# Minibinder variants against a PucR helix-turn-helix protein

The target was the PucR C-terminal helix-turn-helix domain-containing protein from Mycolicibacterium.

Target sequence: MGLIDPEGAAQFATALLGDLTEEQLSTLRSFLTHHGSQLKVSEALGIHRNTVRKRLAAIESKLAGSLDDPQLRVNAWIALQTLPAT

Starting binder: SKLETTRHTVTYGGVTYAISVLIVRKPRRNYFMVTVTDENTGERRRHFFSVSADEKDFELKARFGDVLVIARIRVENGEIRVRVRIEKAGPDDQ

A model of the two together, with the target as the first chain:
């Protein structure tokens, strides 16, 4: 029996995203905010495009999924909204 | 961890529902997000569950208005199988 509650949402977000470093979370949030534009992430974070690409690849490895997958993007965004702001 | 998603479409009472089950597997617990969408109106609700990784056959129950969406989860040979059905929600369903 499962119910909607904030604790369950937080537990799920931690299960999905909890292995990401703070730097990786920041990069993921920027990527999703900018609709997958690595150029806009590079500009927003003040880092080179090659660094963005490497960070996103590391994030994909930890998520075991591609950030080109629209379903993963939606699920990651939901999880990010559940995590405390840092 | 391993990320899996299953998608289901069920018609009940003349309404078509899209049900998505996102699964995050961890050594001690498996985590589920069940998303129910009324395809006509776009209304959507999400339900979150966690279950011991030792559980191999169980049901997740997600209320959506007047209906209860039931996902039967079976773990066989390391693979997760999901079947979805819809029932009318009772007065005690939450």
């Amino acid at each position: 029996m499962g119910l909607i509650d904030p604790e369950g949402a937080a537990q799920f977000a931690t299960a999905l995203l909890g292995d990401l470093t703070e730097e990786q979370l920041s990069t993921l949030r920027s990527f999703l905010t900018h609709h997958g534009s690595q150029l806009k992430v590079s500009e927003a974070l003040g880092i080179h495009r090659n660094t963005v690409r490497k960070r996103l690849a590391a994030i994909e490895s930890k998520l075991a999924g591609s950030l080109d997958d629209p379903q993963l993007r939606v699920n990651a965004w939901i999880a990010l909204q559940t995590l405390p702001a840092t | 961890s391993k990320l899996e998603t299953t998608r289901h479409t069920v018609t009940y009472g003349g309404v078509t529902y899209a049900i998505s089950v996102l699964i995050v597997r961890k050594p001690r617990r498996n985590y589920f997000m069940v998303t129910v969408t009324d395809e006509n109106t776009g209304e959507r609700r999400r339900h979150f569950f966690s279950v011991s990784a030792d559980e191999k056959d169980f049901e997740l129950k997600a209320r959506f208005g007047d209906v209860l969406v039931i996902a039967r989860i079976r773990v066989e040979n390391g693979e997760i199988r999901v079947r979805v059905r819809i029932e009318k929600a009772g007065p005690d369903d939450q």

All structures and outcomes here were computer predictions, not laboratory measurements.

## p.Leu3Ile

Binder loop residue Leu3 packed against target Leu72. The mutation was predicted to be harmless, without gain, and the starting design remained the incumbent. Ile3 lay against target Leu16 and Leu63 instead, apparently trading one hydrophobic contact for another.

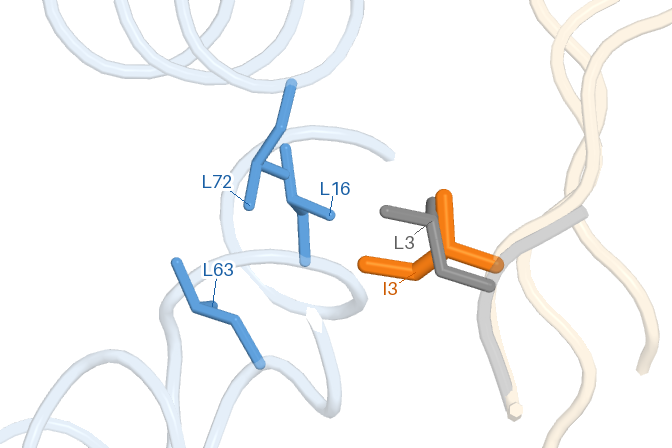
Close-up of p.Leu3Ile (old side chain gray, new orange) with target Leu16, Leu63 and Leu72 in blue. Here and below, any dashes link polar atoms that lie close in one sampled model; the text counts only contacts that most of the models share.

## p.Phe49Lys

Binder Phe49, in strand 4, only grazed target Leu3. Lysine was predicted to be tolerated but was not adopted. It made no lasting contact and the pose shifted, with gains and losses elsewhere that may have cancelled.

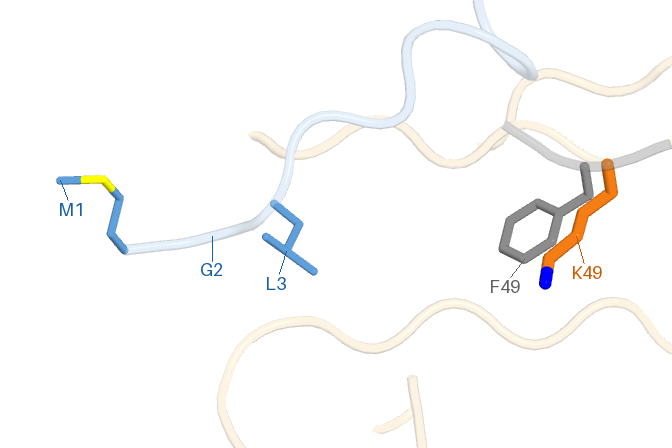
p.Phe49Lys with target Met1, Gly2 and Leu3.

## p.Met33Gly and p.Lys61Gln

Binder Met33, in strand 3, packed against target Phe12 and Ile78, while binder Lys61 brushed target Met1. The pair outperformed the incumbent in silico and replaced it. Gly33 skimmed target Phe12 and Asn75, and Gln61 had no stable contact. In a shifted pose, binder Thr5 hydrogen-bonded to target Asp69 and the binder Thr6 backbone to target Gln71, while binder Lys26 lost its salt bridge to target Asp19. The repositioning may have helped, but neither mutation could be credited alone.

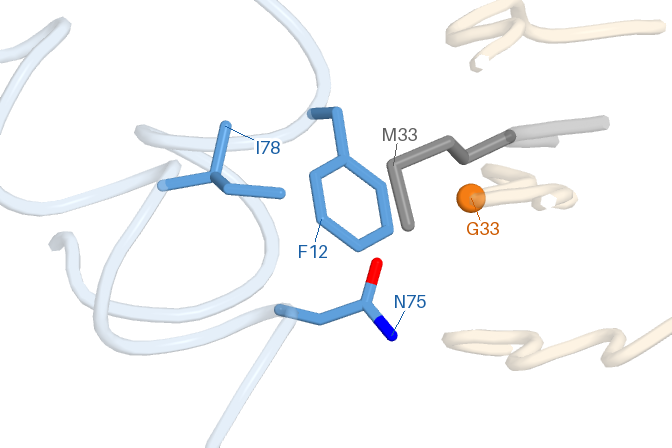
p.Met33Gly with target Phe12, Asn75 and Ile78.

## p.Arg7Leu, p.Asn30Met and p.Phe58Trp

Binder Arg7, in strand 1, now scarcely reached target Gln71; binder Asn30 and Phe58 had no consistent partner. Together the mutations were predicted to improve binding, and all were kept. None of the new side chains held a contact and the binder Thr6 hydrogen bond disappeared, so the contacts did not explain the gain.

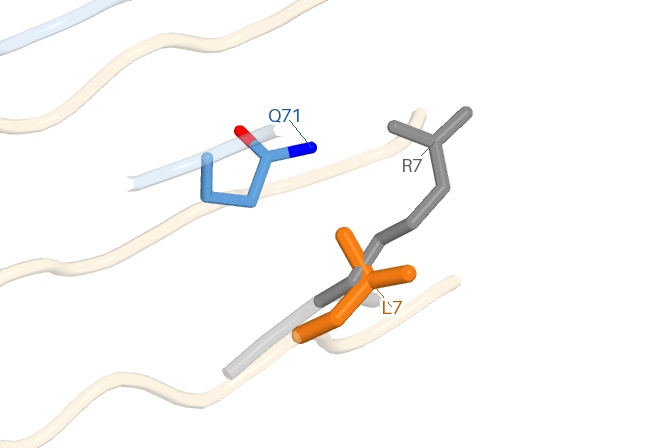
p.Arg7Leu with target Gln71.

## p.Ser20Val, p.Lys26Tyr and p.Arg46Tyr

Binder Ser20 hydrogen-bonded to target Gln71, loop residue Lys26 to the target Ala15 backbone, and Arg46 in strand 4 rested on target Ile78. This variant was predicted to be severely damaging and was dropped. It could not be placed reliably on the target. Losing the serine hydroxyl or either flexible, positively charged side chain might have been responsible.

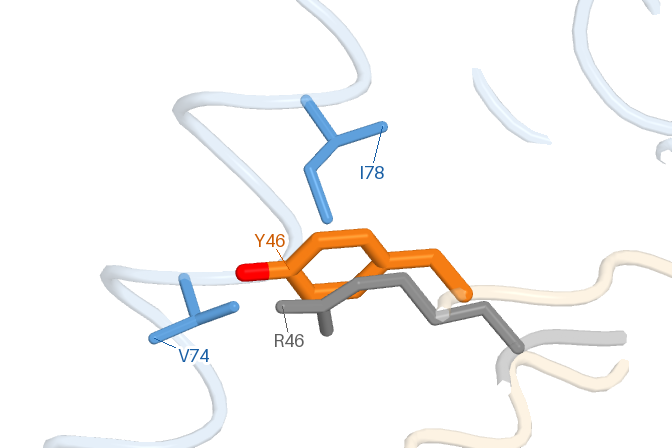
p.Arg46Tyr with target Val74 and Ile78.

## p.Gly33Phe, p.Arg46Thr and p.Ile86Val

Binder Gly33 lightly touched target Phe12 and Asn75, binder Arg46 lay on target Ile78, and binder Ile86 had no regular contact. The variant underperformed badly in silico, leaving the incumbent in place. Its binding mode was uncertain. A rigid ring might have crowded target Phe12, or threonine fallen short of target Ile78, but the effects were inseparable.

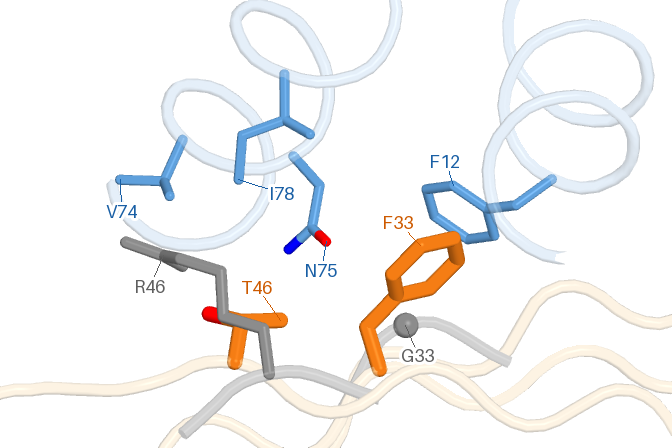
p.Gly33Phe and p.Arg46Thr, overlaid on the earlier pose, with target Phe12, Val74, Asn75 and Ile78.

## p.Val24Tyr and p.Arg46Lys

Binder Val24, in strand 2, sat against target Ala15 and Leu16, and binder Arg46 against target Ile78. The combination was predicted to impair binding greatly and was discarded. No dependable pose emerged. Tyrosine was possibly too bulky for the valine's site, although lysine, which kept arginine's charge but not its flat guanidinium group, could also have contributed.

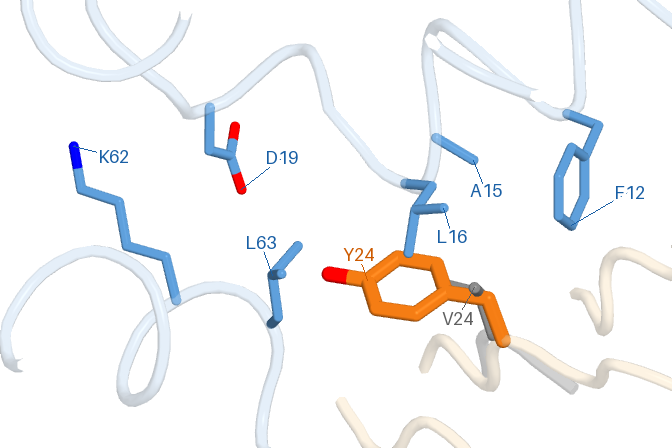
p.Val24Tyr with target Phe12, Ala15, Leu16, Asp19, Lys62 and Leu63.

## p.Leu22Asn

Binder Leu22, in strand 2, contacted target Phe12, Leu72 and Asn75. Asparagine was predicted to be advantageous and entered the incumbent. It packed against target Asn75 and hydrogen-bonded to it, plausibly satisfying an amide that leucine could only cover. The binder's N-terminus also engaged, with Ser1 bonding to the backbone of target Ala15 and Lys62, and Lys2 resting on target Ala64. Binder Thr5 and Ser20 lost their hydrogen bonds.

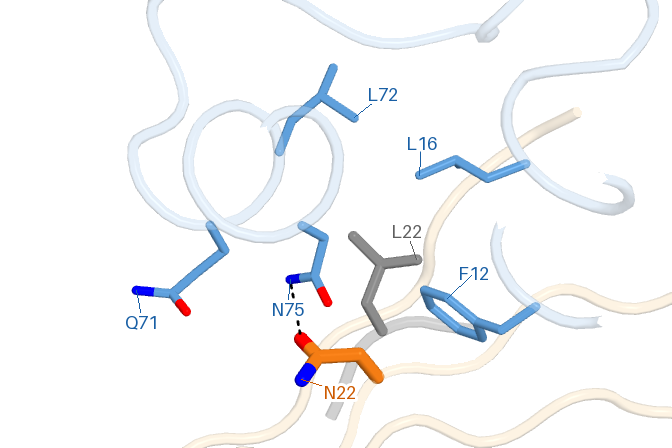
p.Leu22Asn with target Phe12, Leu16, Gln71, Leu72 and Asn75.

## p.Asn22Leu and p.Arg46Ser

Binder Asn22 bonded to target Asn75, and binder Arg46 leaned on target Ile78. Changing both was predicted to be very harmful, so the incumbent stood. Leu22 recovered its former packing, Ser46 hardly reached target Val74 and Ile78, and the pose moved, releasing the new N-terminal contacts. The reversion presumably undid the previous gain, and shortening residue 46 may have added to the cost.

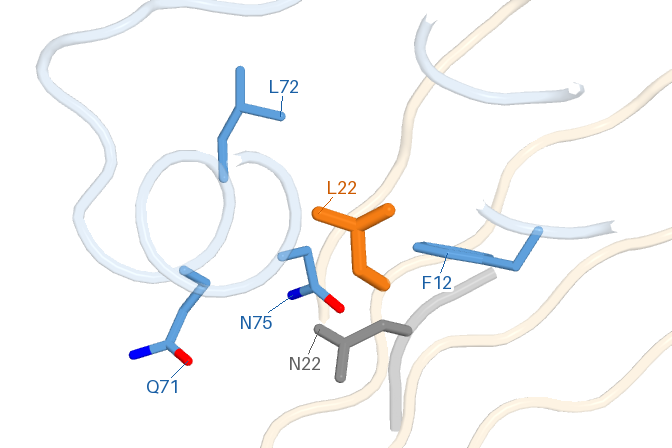
p.Asn22Leu with target Phe12, Gln71, Leu72 and Asn75.

## p.Lys26Val

Binder Lys26 lay against target Ala15 and hydrogen-bonded to its backbone. With valine, the design fell far behind in silico and was set aside. Val26 held no contact, and binder Lys2 took over from Ser1 in bonding to target Ala15. Short and nonpolar, valine probably lacked the necessary reach and hydrogen-bond donor.

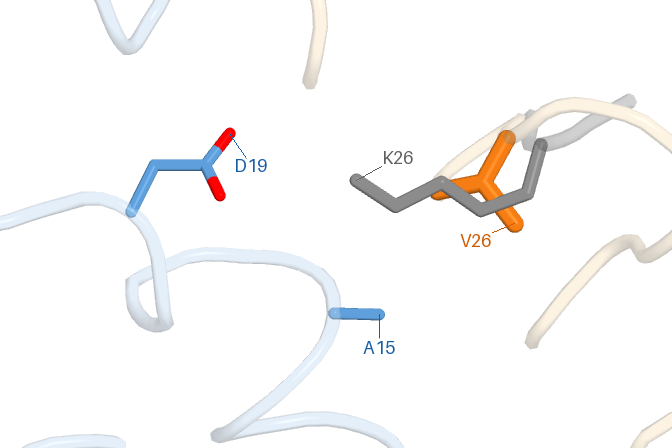
p.Lys26Val with target Ala15 and Asp19.

## p.Gly33Met

Binder Gly33 made only glancing contact with target Phe12. Restoring methionine was predicted to be helpful, giving a new incumbent. Met33 again packed against target Phe12 and Ile78, its flexible chain likely filling hydrophobic space that glycine left empty. The earlier gain with glycine might therefore have come from p.Lys61Gln, or depended on the surrounding sequence at that stage.

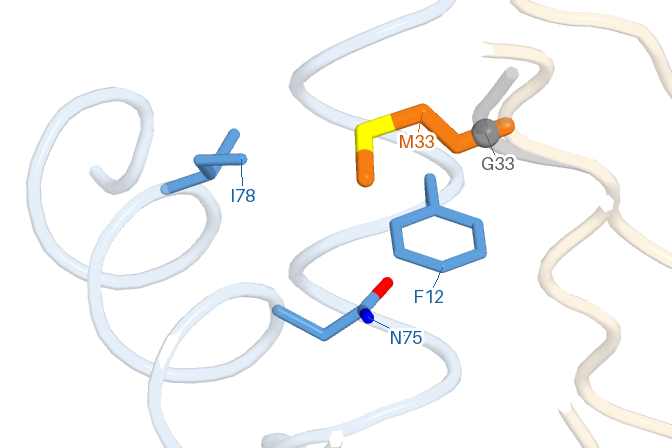
p.Gly33Met with target Phe12, Asn75 and Ile78.

## p.Asn22Gln

Binder Asn22 was still hydrogen-bonded to target Asn75. Glutamine was predicted to impair binding sharply and was not retained. It packed against target Phe12 and Asn75 without that bond, and binder Ser1 lost its backbone bond to target Lys62. The extra methylene seemingly pushed the amide out of position.

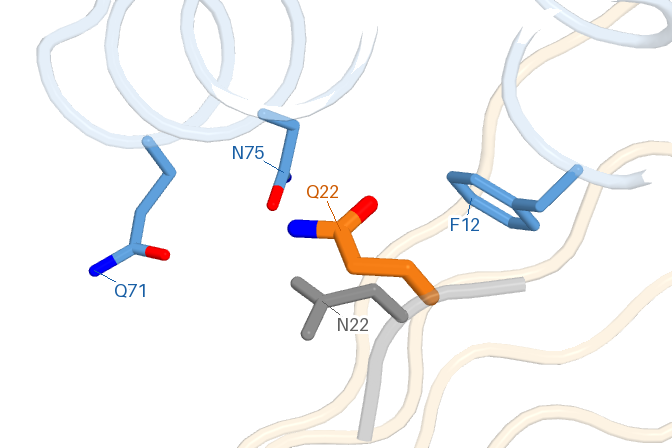
p.Asn22Gln with target Phe12, Gln71 and Asn75.

## p.Leu3Gln and p.Tyr31Asp

Binder Leu3 touched target Leu72 and Asn75, while binder Tyr31, in strand 3, covered target Gln11, Phe12 and Ala15. The variant underperformed the incumbent by a wide margin in silico and was dropped. Gln3 lay against target Leu16 and Leu72, and Asp31 reached only target Ala15. Both put polar groups on largely nonpolar surface, so either could have been costly.

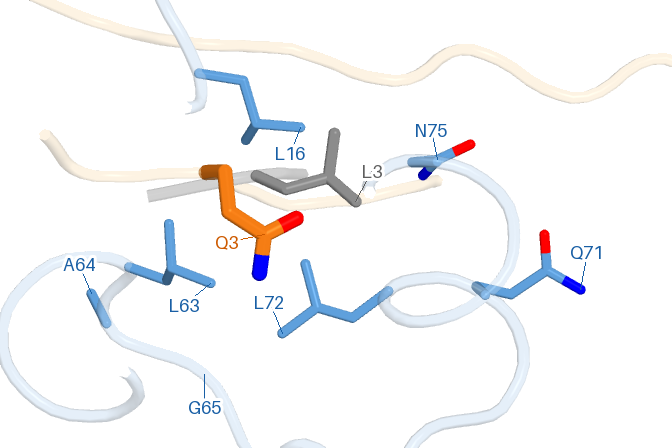
p.Leu3Gln with target Leu16, Leu63, Ala64, Gly65, Gln71, Leu72 and Asn75.

## p.Tyr31Asn and p.Phe32Tyr

Binder Tyr31 spanned target Gln11, Phe12 and Ala15, and neighboring Phe32 just grazed target Phe12. These mutations were predicted to be highly damaging and went no further. The complex had no trustworthy pose. As with aspartate, losing the ring at 31 was a plausible cause, though never tested alone.

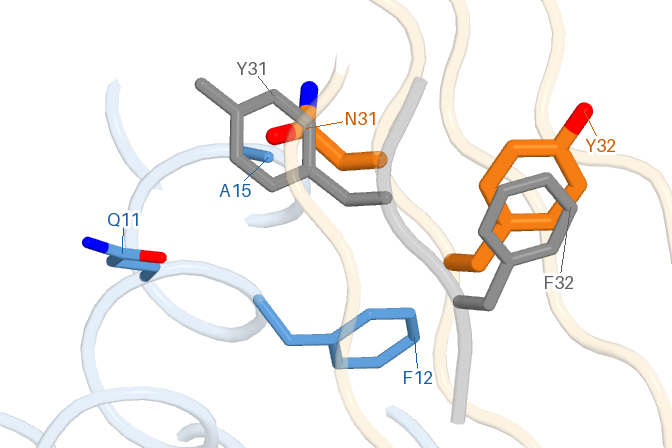
p.Tyr31Asn and p.Phe32Tyr, overlaid on the earlier pose, with target Gln11, Phe12 and Ala15.

## p.Val75Ile

Binder Val75, in strand 6, had no persistent target contact. Isoleucine performed about equally in silico, and the incumbent stayed. It gained no contact either, as might be expected of a conservative change away from the interface.

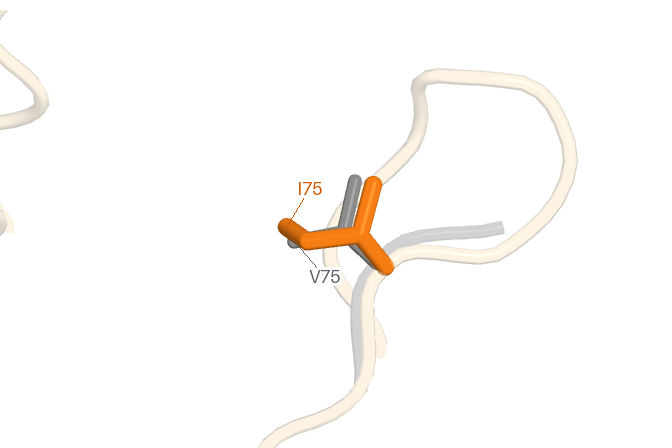
p.Val75Ile, with no target residue near enough to draw.

## p.Val24Arg

Binder Val24 nestled against target Phe12, Ala15 and Leu16. Arginine was predicted to be strongly harmful and was not kept. It hydrogen-bonded to the backbone of target Ala15, Lys62 and Leu63, but lost target Phe12, and binder Ser1 lost its bond to target Lys62. The new bonds apparently could not offset placing a bulky, charged group at a hydrophobic site.

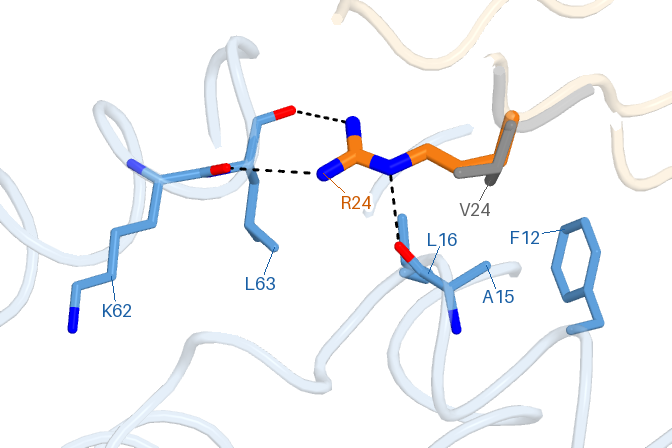
p.Val24Arg with target Phe12, Ala15, Leu16, Lys62 and Leu63.

## The final design and the target's preferences

The best design was the incumbent established by p.Gly33Met. It carried p.Arg7Leu, p.Leu22Asn, p.Asn30Met, p.Phe58Trp and p.Lys61Gln, and far outperformed the start in silico, with a confidently modelled interface.

Final binder: SKLETTLHTVTYGGVTYAISVNIVRKPRRMYFMVTVTDENTGERRRHFFSVSADEKDWELQARFGDVLVIARIRVENGEIRVRVRIEKAGPDDQ

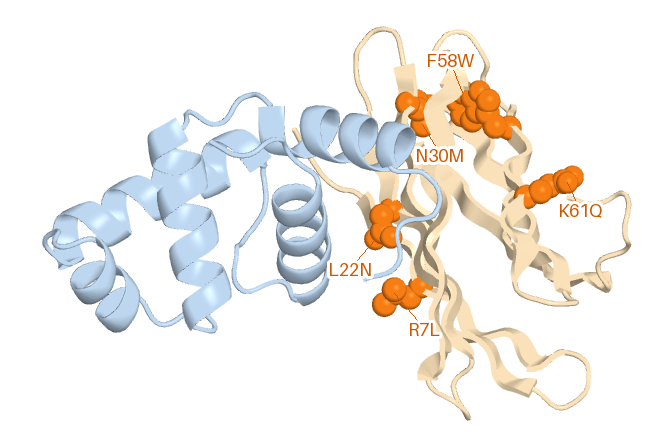
The final complex, target pale blue and binder pale orange, with side chains that differ from the start as orange spheres.

The predictions favored hydrophobic cover around target Phe12: compact valine at binder position 24, flexible methionine at 33 and aromatic rings at 31 and 48, the last never varied. Binder position 3 accepted leucine or isoleucine, while Thr5 and Leu7 ended up against target Gln71.

Favored polar contacts were precise: binder Asn22 for target Asn75, and Lys26 for the target Ala15 backbone, with binder Ser1 bonding to nearby target backbone. Binder Arg46 on target Ile78 seemed worth keeping, although every replacement came with other mutations.

The predictions argued against lengthening or removing the binder's amide at 22, shortening 26 to valine and putting arginine at 24. Less certainly, they disfavored tyrosine at 24, phenylalanine at 33 and small polar residues at 31.